The target is an archaeal protein of the DUF1699 family, and the sequence here may cover just one of its domains. Its site is a hydrophobic patch on neighbouring helices, bordered by charged and polar residues and by loops.

Target sequence: MKIIKFTNKEKVIKEIEKGVEDEVVYLSIRPSIDVIVALLENDPNIRIILCPPSLYNLTSTRVKNALKKVGISLEKGSHKVGRPVKYNKRDIEEILKLYNSGIPVSKIANELGIPRRTIYYYLNKVKNNEL

The starting binder, an antibody Fv: VH: QVQLTESGPGLVAPSQSLSITCTVSGFSLAKNDVHWVRQPPGKGLEWLVVISSNDRKSYNSALKSRLSISKDNSKSQVFLKMNSLQTDDTAMYYCARLRRSDYWGQGTTLTVSS VL: DIELTQSPATLSVTPGDSVSLSCRASQSVKYRLHWYQQKSHESPRLLIKYLMFQESGIPSRFSGSGSGTDFTLSINSVETEDFGMYFCQQDYSPPLTFGGGTKLEIK

The predicted pose of the binder on its target:
Amino acid sequence: MKIIKFTNKEKVIKEIEKGVEDEVVYLSIRPSIDVIVALLENDPNIRIILCPPSLYNLTSTRVKNALKKVGISLEKGSHKVGRPVKYNKRDIEEILKLYNSGIPVSKIANELGIPRRTIYYYLNKVKNNEL
Amino acid sequence: QVQLTESGPGLVAPSQSLSITCTVSGFSLAKNDVHWVRQPPGKGLEWLVVISSNDRKSYNSALKSRLSISKDNSKSQVFLKMNSLQTDDTAMYYCARLRRSDYWGQGTTLTVSS
Amino acid sequence: DIELTQSPATLSVTPGDSVSLSCRASQSVKYRLHWYQQKSHESPRLLIKYLMFQESGIPSRFSGSGSGTDFTLSINSVETEDFGMYFCQQDYSPPLTFGGGTKLEIK
């Protein structure tokens, strides 16, 4: 998955223009026609665009229909699933809150958008007093 | 401003060779591909060759044995050569940057006639 | 090589008519099908890229549709400036190929 965190459309397009090979690209901005065209030109494997739920909901029907016609799915998601990133104290506290109230790790993963492996990693670090 | 400009001999005898230069401005040949396309009088467009930003080349298979392409990034120039010219090679020859925003030169006419 | 077949070869219309130009590919080109206009004595001009996306500065009366192997360029209410040649072009598989063209002419 390619993660593009820029909030400026021109910087997003410049990053895409470097070349992308990923089937899945995460965007922190609303997909626009310009961004879609840049992906079609520079990512031969593009299949899924992930964006935050709020941006998904703000994306026009016109843009969603254009994506469908070129065979790209727009999906709600989080970039927090992937390479281990240092989660902040609040995120770790929320994991612990849900875990200690008896919620299964698989449900915690779905609810927070955090991989099961990452949740177990932090649970184990807390158990060993490494945090 | 992006511009491409073709420069060629205009008139060439059969069996001779064509050399055409495309001079570009407003973009870097180290970061962009340049294509050659020809059009015989009153006919359609025929793609000839591309030279990529990293010097990779791809040729129209029907013409590959007669075509060569090279570039000089520092001079912003692309060079097309075609050998063994025949009268049916008479055409307008264009250089172009395709996609990301299309830009075409005005073209240069080649007439192959004895 | 991917062959693009355009039909009709010539389309005679009155300004104000709405028309559709057909392009058929010998195999799937997915979304990598583009449309060009060429007026007399001019270089080709990109109209539509990747099936349906207008190039900057192209009037909204031009639209593209289709998928797989069958593609259409539509012109709503043809204007006198629209007369000329129209070519489809694919860049899905080398070599790049153009269709034979459709001539749009005044009736």

All structures and outcomes here are computed, and none comes from an experiment. Numbering is sequential along each chain, without an antibody scheme. Binder residues carry a heavy-chain or light-chain label, and unlabelled ones are the target's. Each round mutates the incumbent, the best design so far, and is judged against it.

Q: What does Y to K at light-chain position 31, in CDR-L1, do?

A: Predicted affinity falls sharply. The tyrosine lies against L40 and V70, whereas the lysine variant cannot be placed with confidence. A flexible, charged side chain is probably a poor cover for these hydrophobic residues.

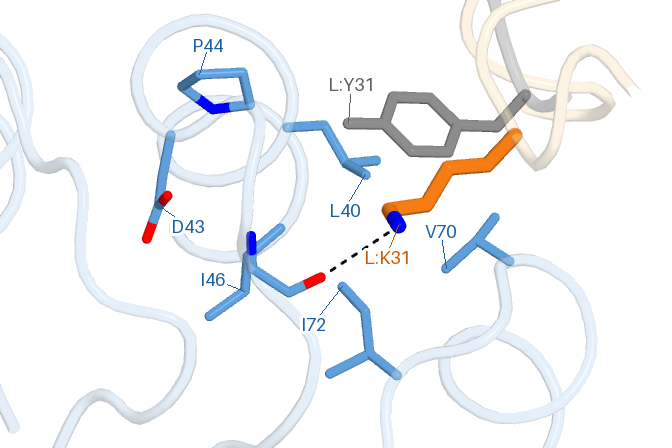
Y to K at light-chain position 31 near L40 and V70, with the old side chain gray, the new one orange and target residues blue. Here and below, any dashes link polar atoms that lie close in one sampled model; the discussion ignores those that don't recur across predictions.

Q: What if that mutation is paired with Y to E at light-chain position 50, in CDR-L2?

A: The design is a far poorer predicted binder, with no reliable pose. Light-chain Y50 rests on V37, L40 and E41, where a glutamate might repel E41. The lysine is already costly alone, so the glutamate's share is unclear.

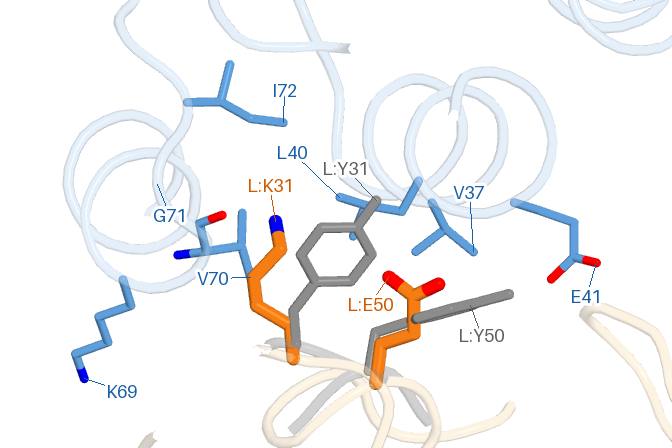
Y to E at light-chain position 50 and Y to K at 31, overlaid on the earlier pose near V37, L40, E41 and V70.

Q: How does R to Y at heavy-chain position 100, in CDR-H3, fare?

A: The modelled interface deteriorates badly, leaving the pose uncertain. The arginine packs against E17 and hydrogen-bonds to its backbone and to N42. Tyrosine lacks the positive charge and versatile hydrogen bonding that seem to suit this acidic edge.

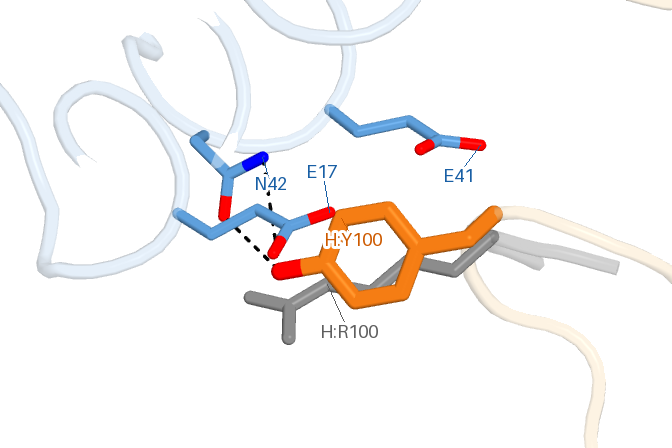
R to Y at heavy-chain position 100, with E17, E41 and N42.

Q: What follows from F to L at light-chain position 53, in CDR-L2?

A: It is predicted to be strongly deleterious, and no dependable pose emerges. The phenylalanine spans I33, V37, L40, A66 and V70. Leucine is also hydrophobic, but is probably too small to fill that space.

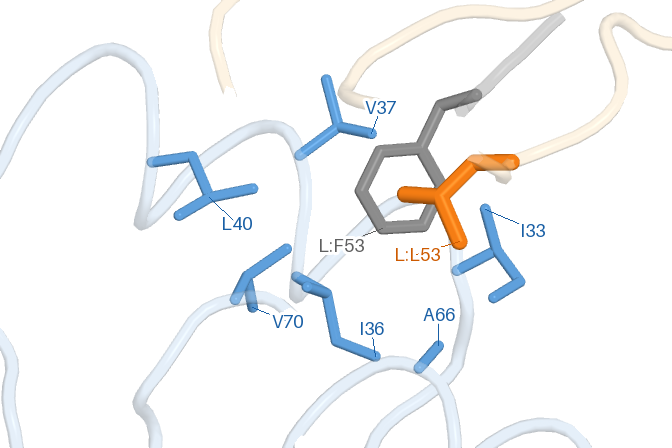
F to L at light-chain position 53, with I33, V37, L40, A66 and V70.

Q: What about Y to F at light-chain position 50 with F to H at light-chain position 53?

A: The variant is predicted to bind much worse, and its placement is uncertain. One mutation removes a hydroxyl near E41, and the other puts a smaller, polar ring into the hydrophobic patch. Either or both could be responsible.

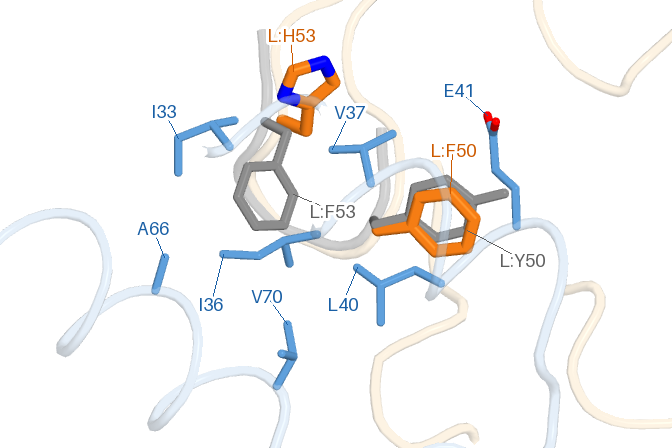
Y to F at light-chain position 50 and F to H at 53, with I33, V37, L40, E41 and V70.

Q: How does F to V at light-chain position 53 compare?

A: Predicted affinity falls steeply, with no trustworthy pose. Valine is shorter than leucine and presumably cannot bridge from I33 and V37 to A66 and V70 as the ring does.

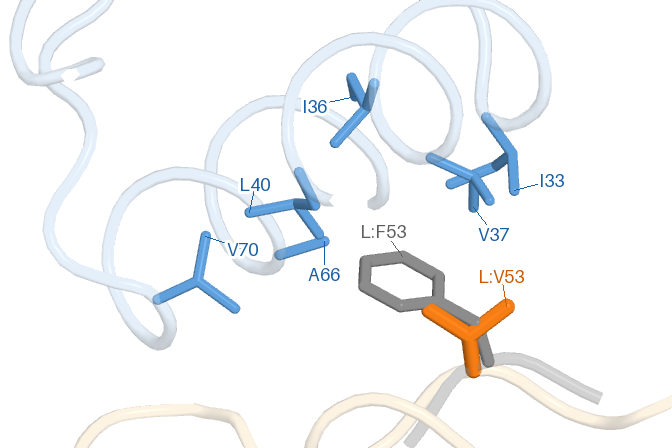
F to V at light-chain position 53, with I33, V37, L40, A66 and V70.

Q: What does L to P at light-chain position 51, in CDR-L2, do?

A: The modelled interface deteriorates severely, and the pose becomes unreliable. The leucine only grazes K69 and V70, so its contacts hardly explain this. Proline may distort the loop carrying light-chain Y50, M52 and F53.

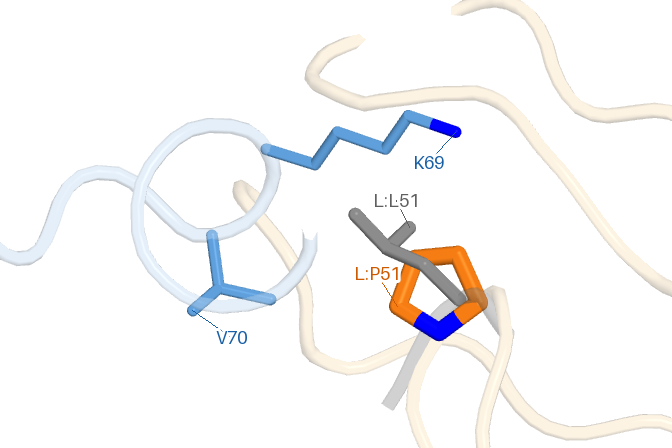
L to P at light-chain position 51, overlaid on the earlier pose beside K69 and V70.

Q: What happens with K to R at light-chain position 30, in CDR-L1?

A: Predicted affinity rises, and this design becomes the incumbent. The lysine makes no lasting contact, while the arginine sits near R47, another positive charge. That does not explain the gain, though arginine's broad tip may offer hydrogen bonds to the neighbouring loop.

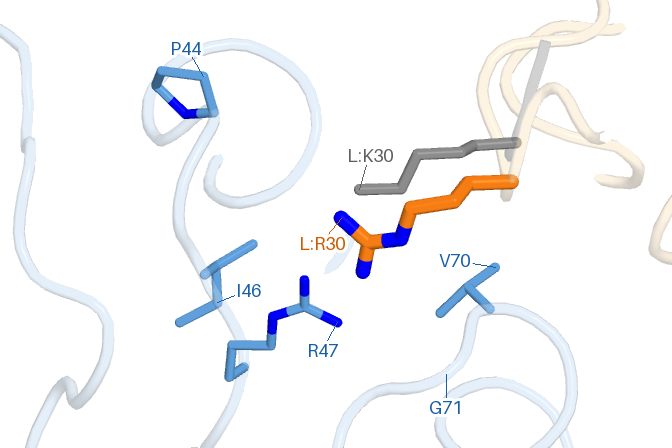
K to R at light-chain position 30, with P44, I46 and R47.

Q: What is the effect of P to S at light-chain position 94, in CDR-L3?

A: It is predicted to be neutral, and the incumbent stays. Neither side chain touches the target consistently, which fits the lack of change.

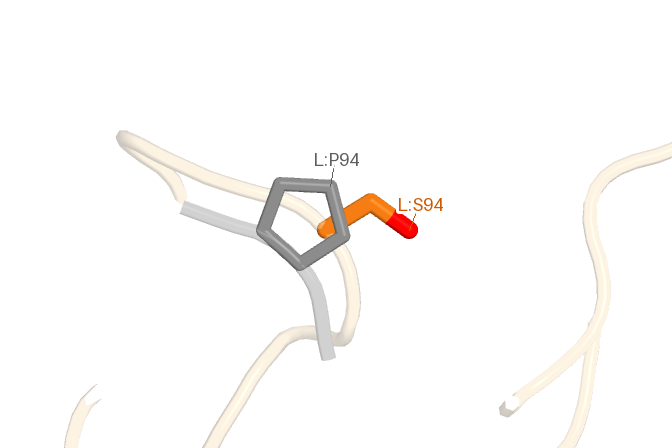
P to S at light-chain position 94, with no target residue close enough to draw.

Q: What if that serine comes with R to K at heavy-chain position 99, in CDR-H3?

A: The modelled interface improves, and both mutations enter the incumbent. The arginine, which touches E41 in the starting design, has no stable contact by this round. The lysine packs against E41 and hydrogen-bonds to N42, and light-chain Y31 gains a hydrogen bond to the L40 backbone. Since the serine alone is neutral, the lysine probably supplies the gain, its slimmer tip perhaps fitting this polar spot better.

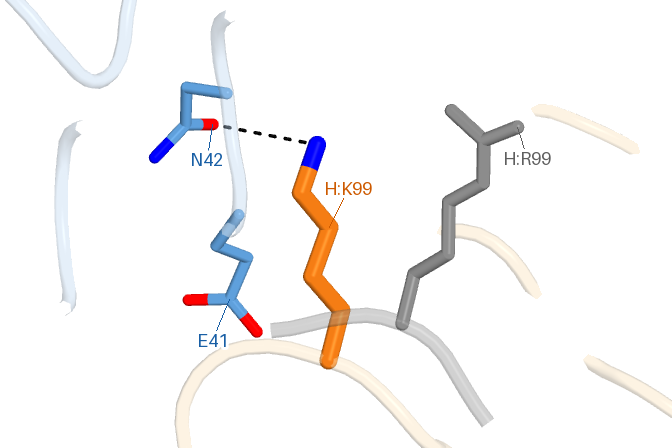
R to K at heavy-chain position 99, with E41 and N42.

Q: How do R to S at light-chain position 30 and Y to R at light-chain position 50 fare together?

A: The result is a much poorer predicted binder with no settled pose. In the incumbent, light-chain R30 hydrogen-bonds to the backbone of P44 and I46, probably beyond a serine's reach. The other mutation replaces the ring lying on V37, L40 and E41 with a flexible, charged chain. Their effects cannot be separated.

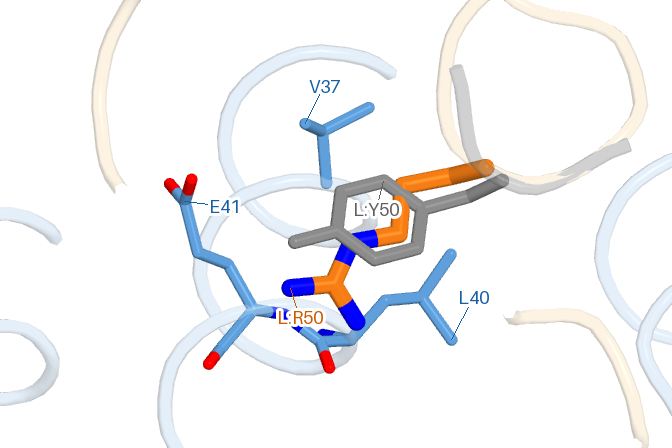
Y to R at light-chain position 50, overlaid on the earlier pose near V37, L40 and E41.

Q: What comes of F to N at light-chain position 53?

A: It is predicted to be highly deleterious. Where phenylalanine covers the patch, asparagine only brushes V37 and L40. It appears both too small and too polar for this surface.

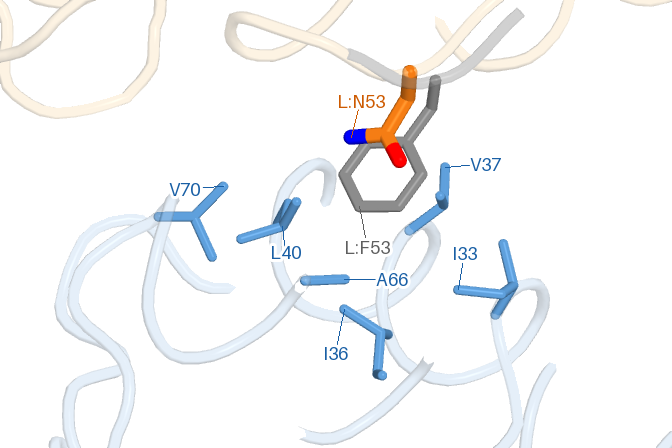
F to N at light-chain position 53, with I33, V37, L40, A66 and V70.

Q: What does F to L at light-chain position 53 do in the present incumbent?

A: Predicted affinity again falls a long way. Leucine keeps only glancing contact with V37 and L40. Heavy-chain K99 also loses its packing on E41, and light-chain Y50 on V37, suggesting that the ring helps seat the wider interface.

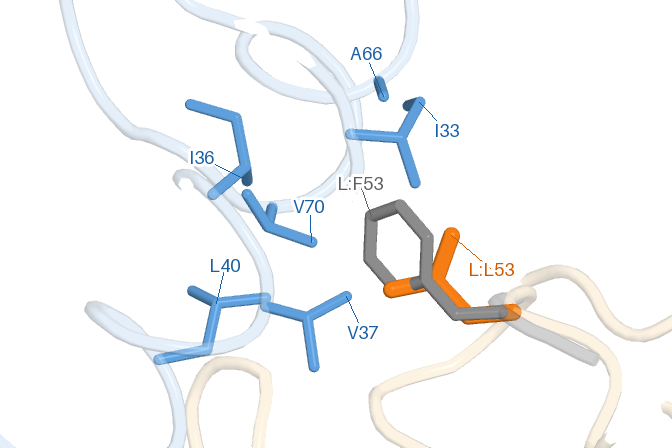
F to L at light-chain position 53 in this background, with I33, V37, L40, A66 and V70.

Q: What about R to E at light-chain position 30 with R to H at light-chain position 32, both in CDR-L1?

A: The design is predicted to bind far worse. The arginines hydrogen-bond to the target's backbone, the first at P44 and I46 and the second at L40, and neither replacement holds a contact. Light-chain Y31 loses its bond to L40 and light-chain L51 its packing on V70, although light-chain K49 now meets V37. Removing the like charge near R47 apparently cannot offset these losses, which cannot be assigned to either mutation alone.

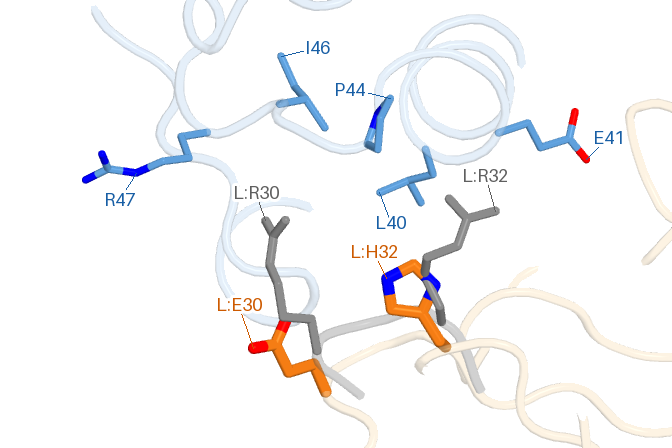
R to E at light-chain position 30 and R to H at 32, with L40, P44, I46 and R47.

Q: What does L to V at light-chain position 33, in CDR-L1, do?

A: It is predicted to be beneficial and is carried forward. Neither side chain engages the target, so the effect is probably indirect, perhaps a resettling of nearby loops. Light-chain Y50 gives up packing on V37 but gains a hydrogen bond to E41, and light-chain M52 now reaches V70.

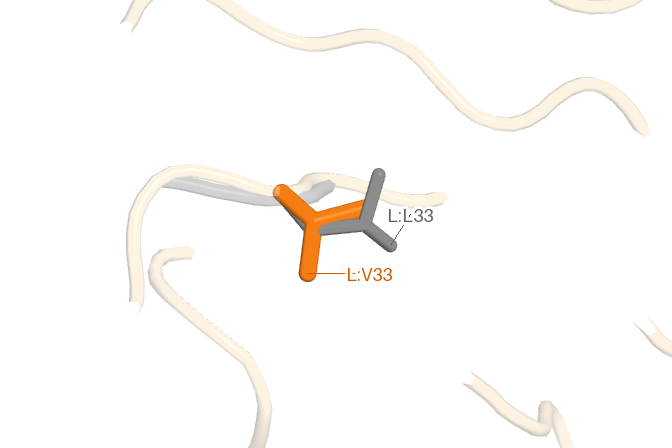
L to V at light-chain position 33, with no target residue close enough to draw.

Q: How does Y to S at light-chain position 50 fare?

A: The modelled interface deteriorates greatly, with no credible pose. The tyrosine packs against L40 and E41 and hydrogen-bonds to the latter. Serine keeps a hydroxyl, but presumably lacks the reach and surface for either job.

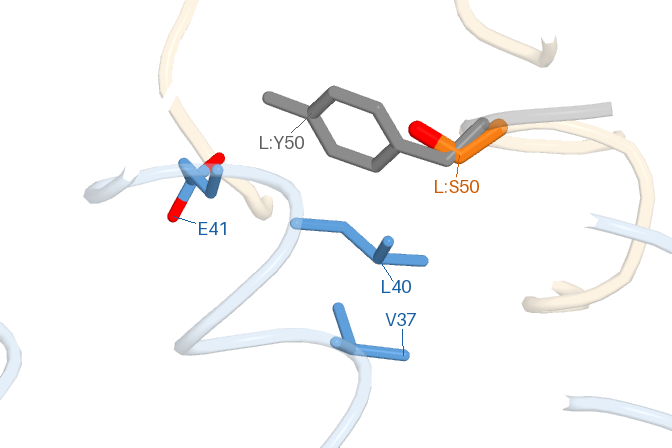
Y to S at light-chain position 50, overlaid on the earlier pose near V37, L40 and E41.

The best design overall is the incumbent from round 15, a far better predicted binder than the start, with a confidently modelled interface. It carries R to K at heavy-chain position 99 and, in the light chain, K to R at position 30, L to V at position 33 and P to S at position 94.

Its sequence: VH: QVQLTESGPGLVAPSQSLSITCTVSGFSLAKNDVHWVRQPPGKGLEWLVVISSNDRKSYNSALKSRLSISKDNSKSQVFLKMNSLQTDDTAMYYCARLKRSDYWGQGTTLTVSS VL: DIELTQSPATLSVTPGDSVSLSCRASQSVRYRVHWYQQKSHESPRLLIKYLMFQESGIPSRFSGSGSGTDFTLSINSVETEDFGMYFCQQDYSSPLTFGGGTKLEIK

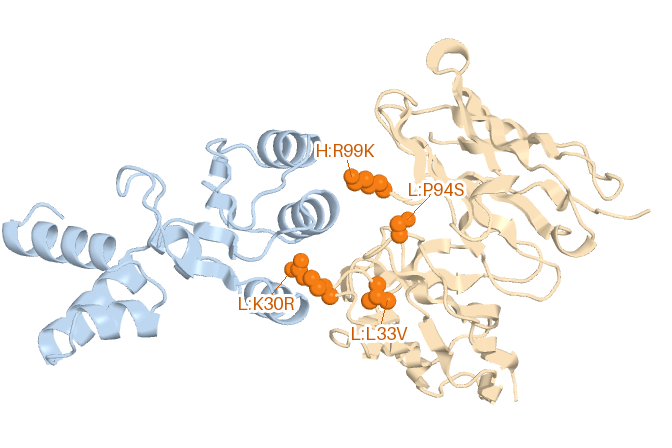
The whole final complex, with the target pale blue, the binder pale orange and side chains that differ from the start as orange spheres.

Against this target, the predictions favor aromatic rings over the hydrophobic patch. Light-chain F53 covers I33, V37, L40, A66 and V70, while light-chain Y31 and Y50 pack on L40 and hydrogen-bond to its backbone and to E41, respectively. Light-chain L51 and M52 add nonpolar contact around V70.

At the rim, the predictions favor long, positive side chains that donate hydrogen bonds. Heavy-chain K99 meets E41 and N42, heavy-chain R100 forms a salt bridge with E17, and light-chain R30 and R32 reach the backbone of P44, I46 and L40. Behind the interface, valine is preferred to leucine at light-chain position 33. The changes to avoid are smaller or charged replacements for the aromatic rings, proline at light-chain position 51, and loss of positive charge along the rim.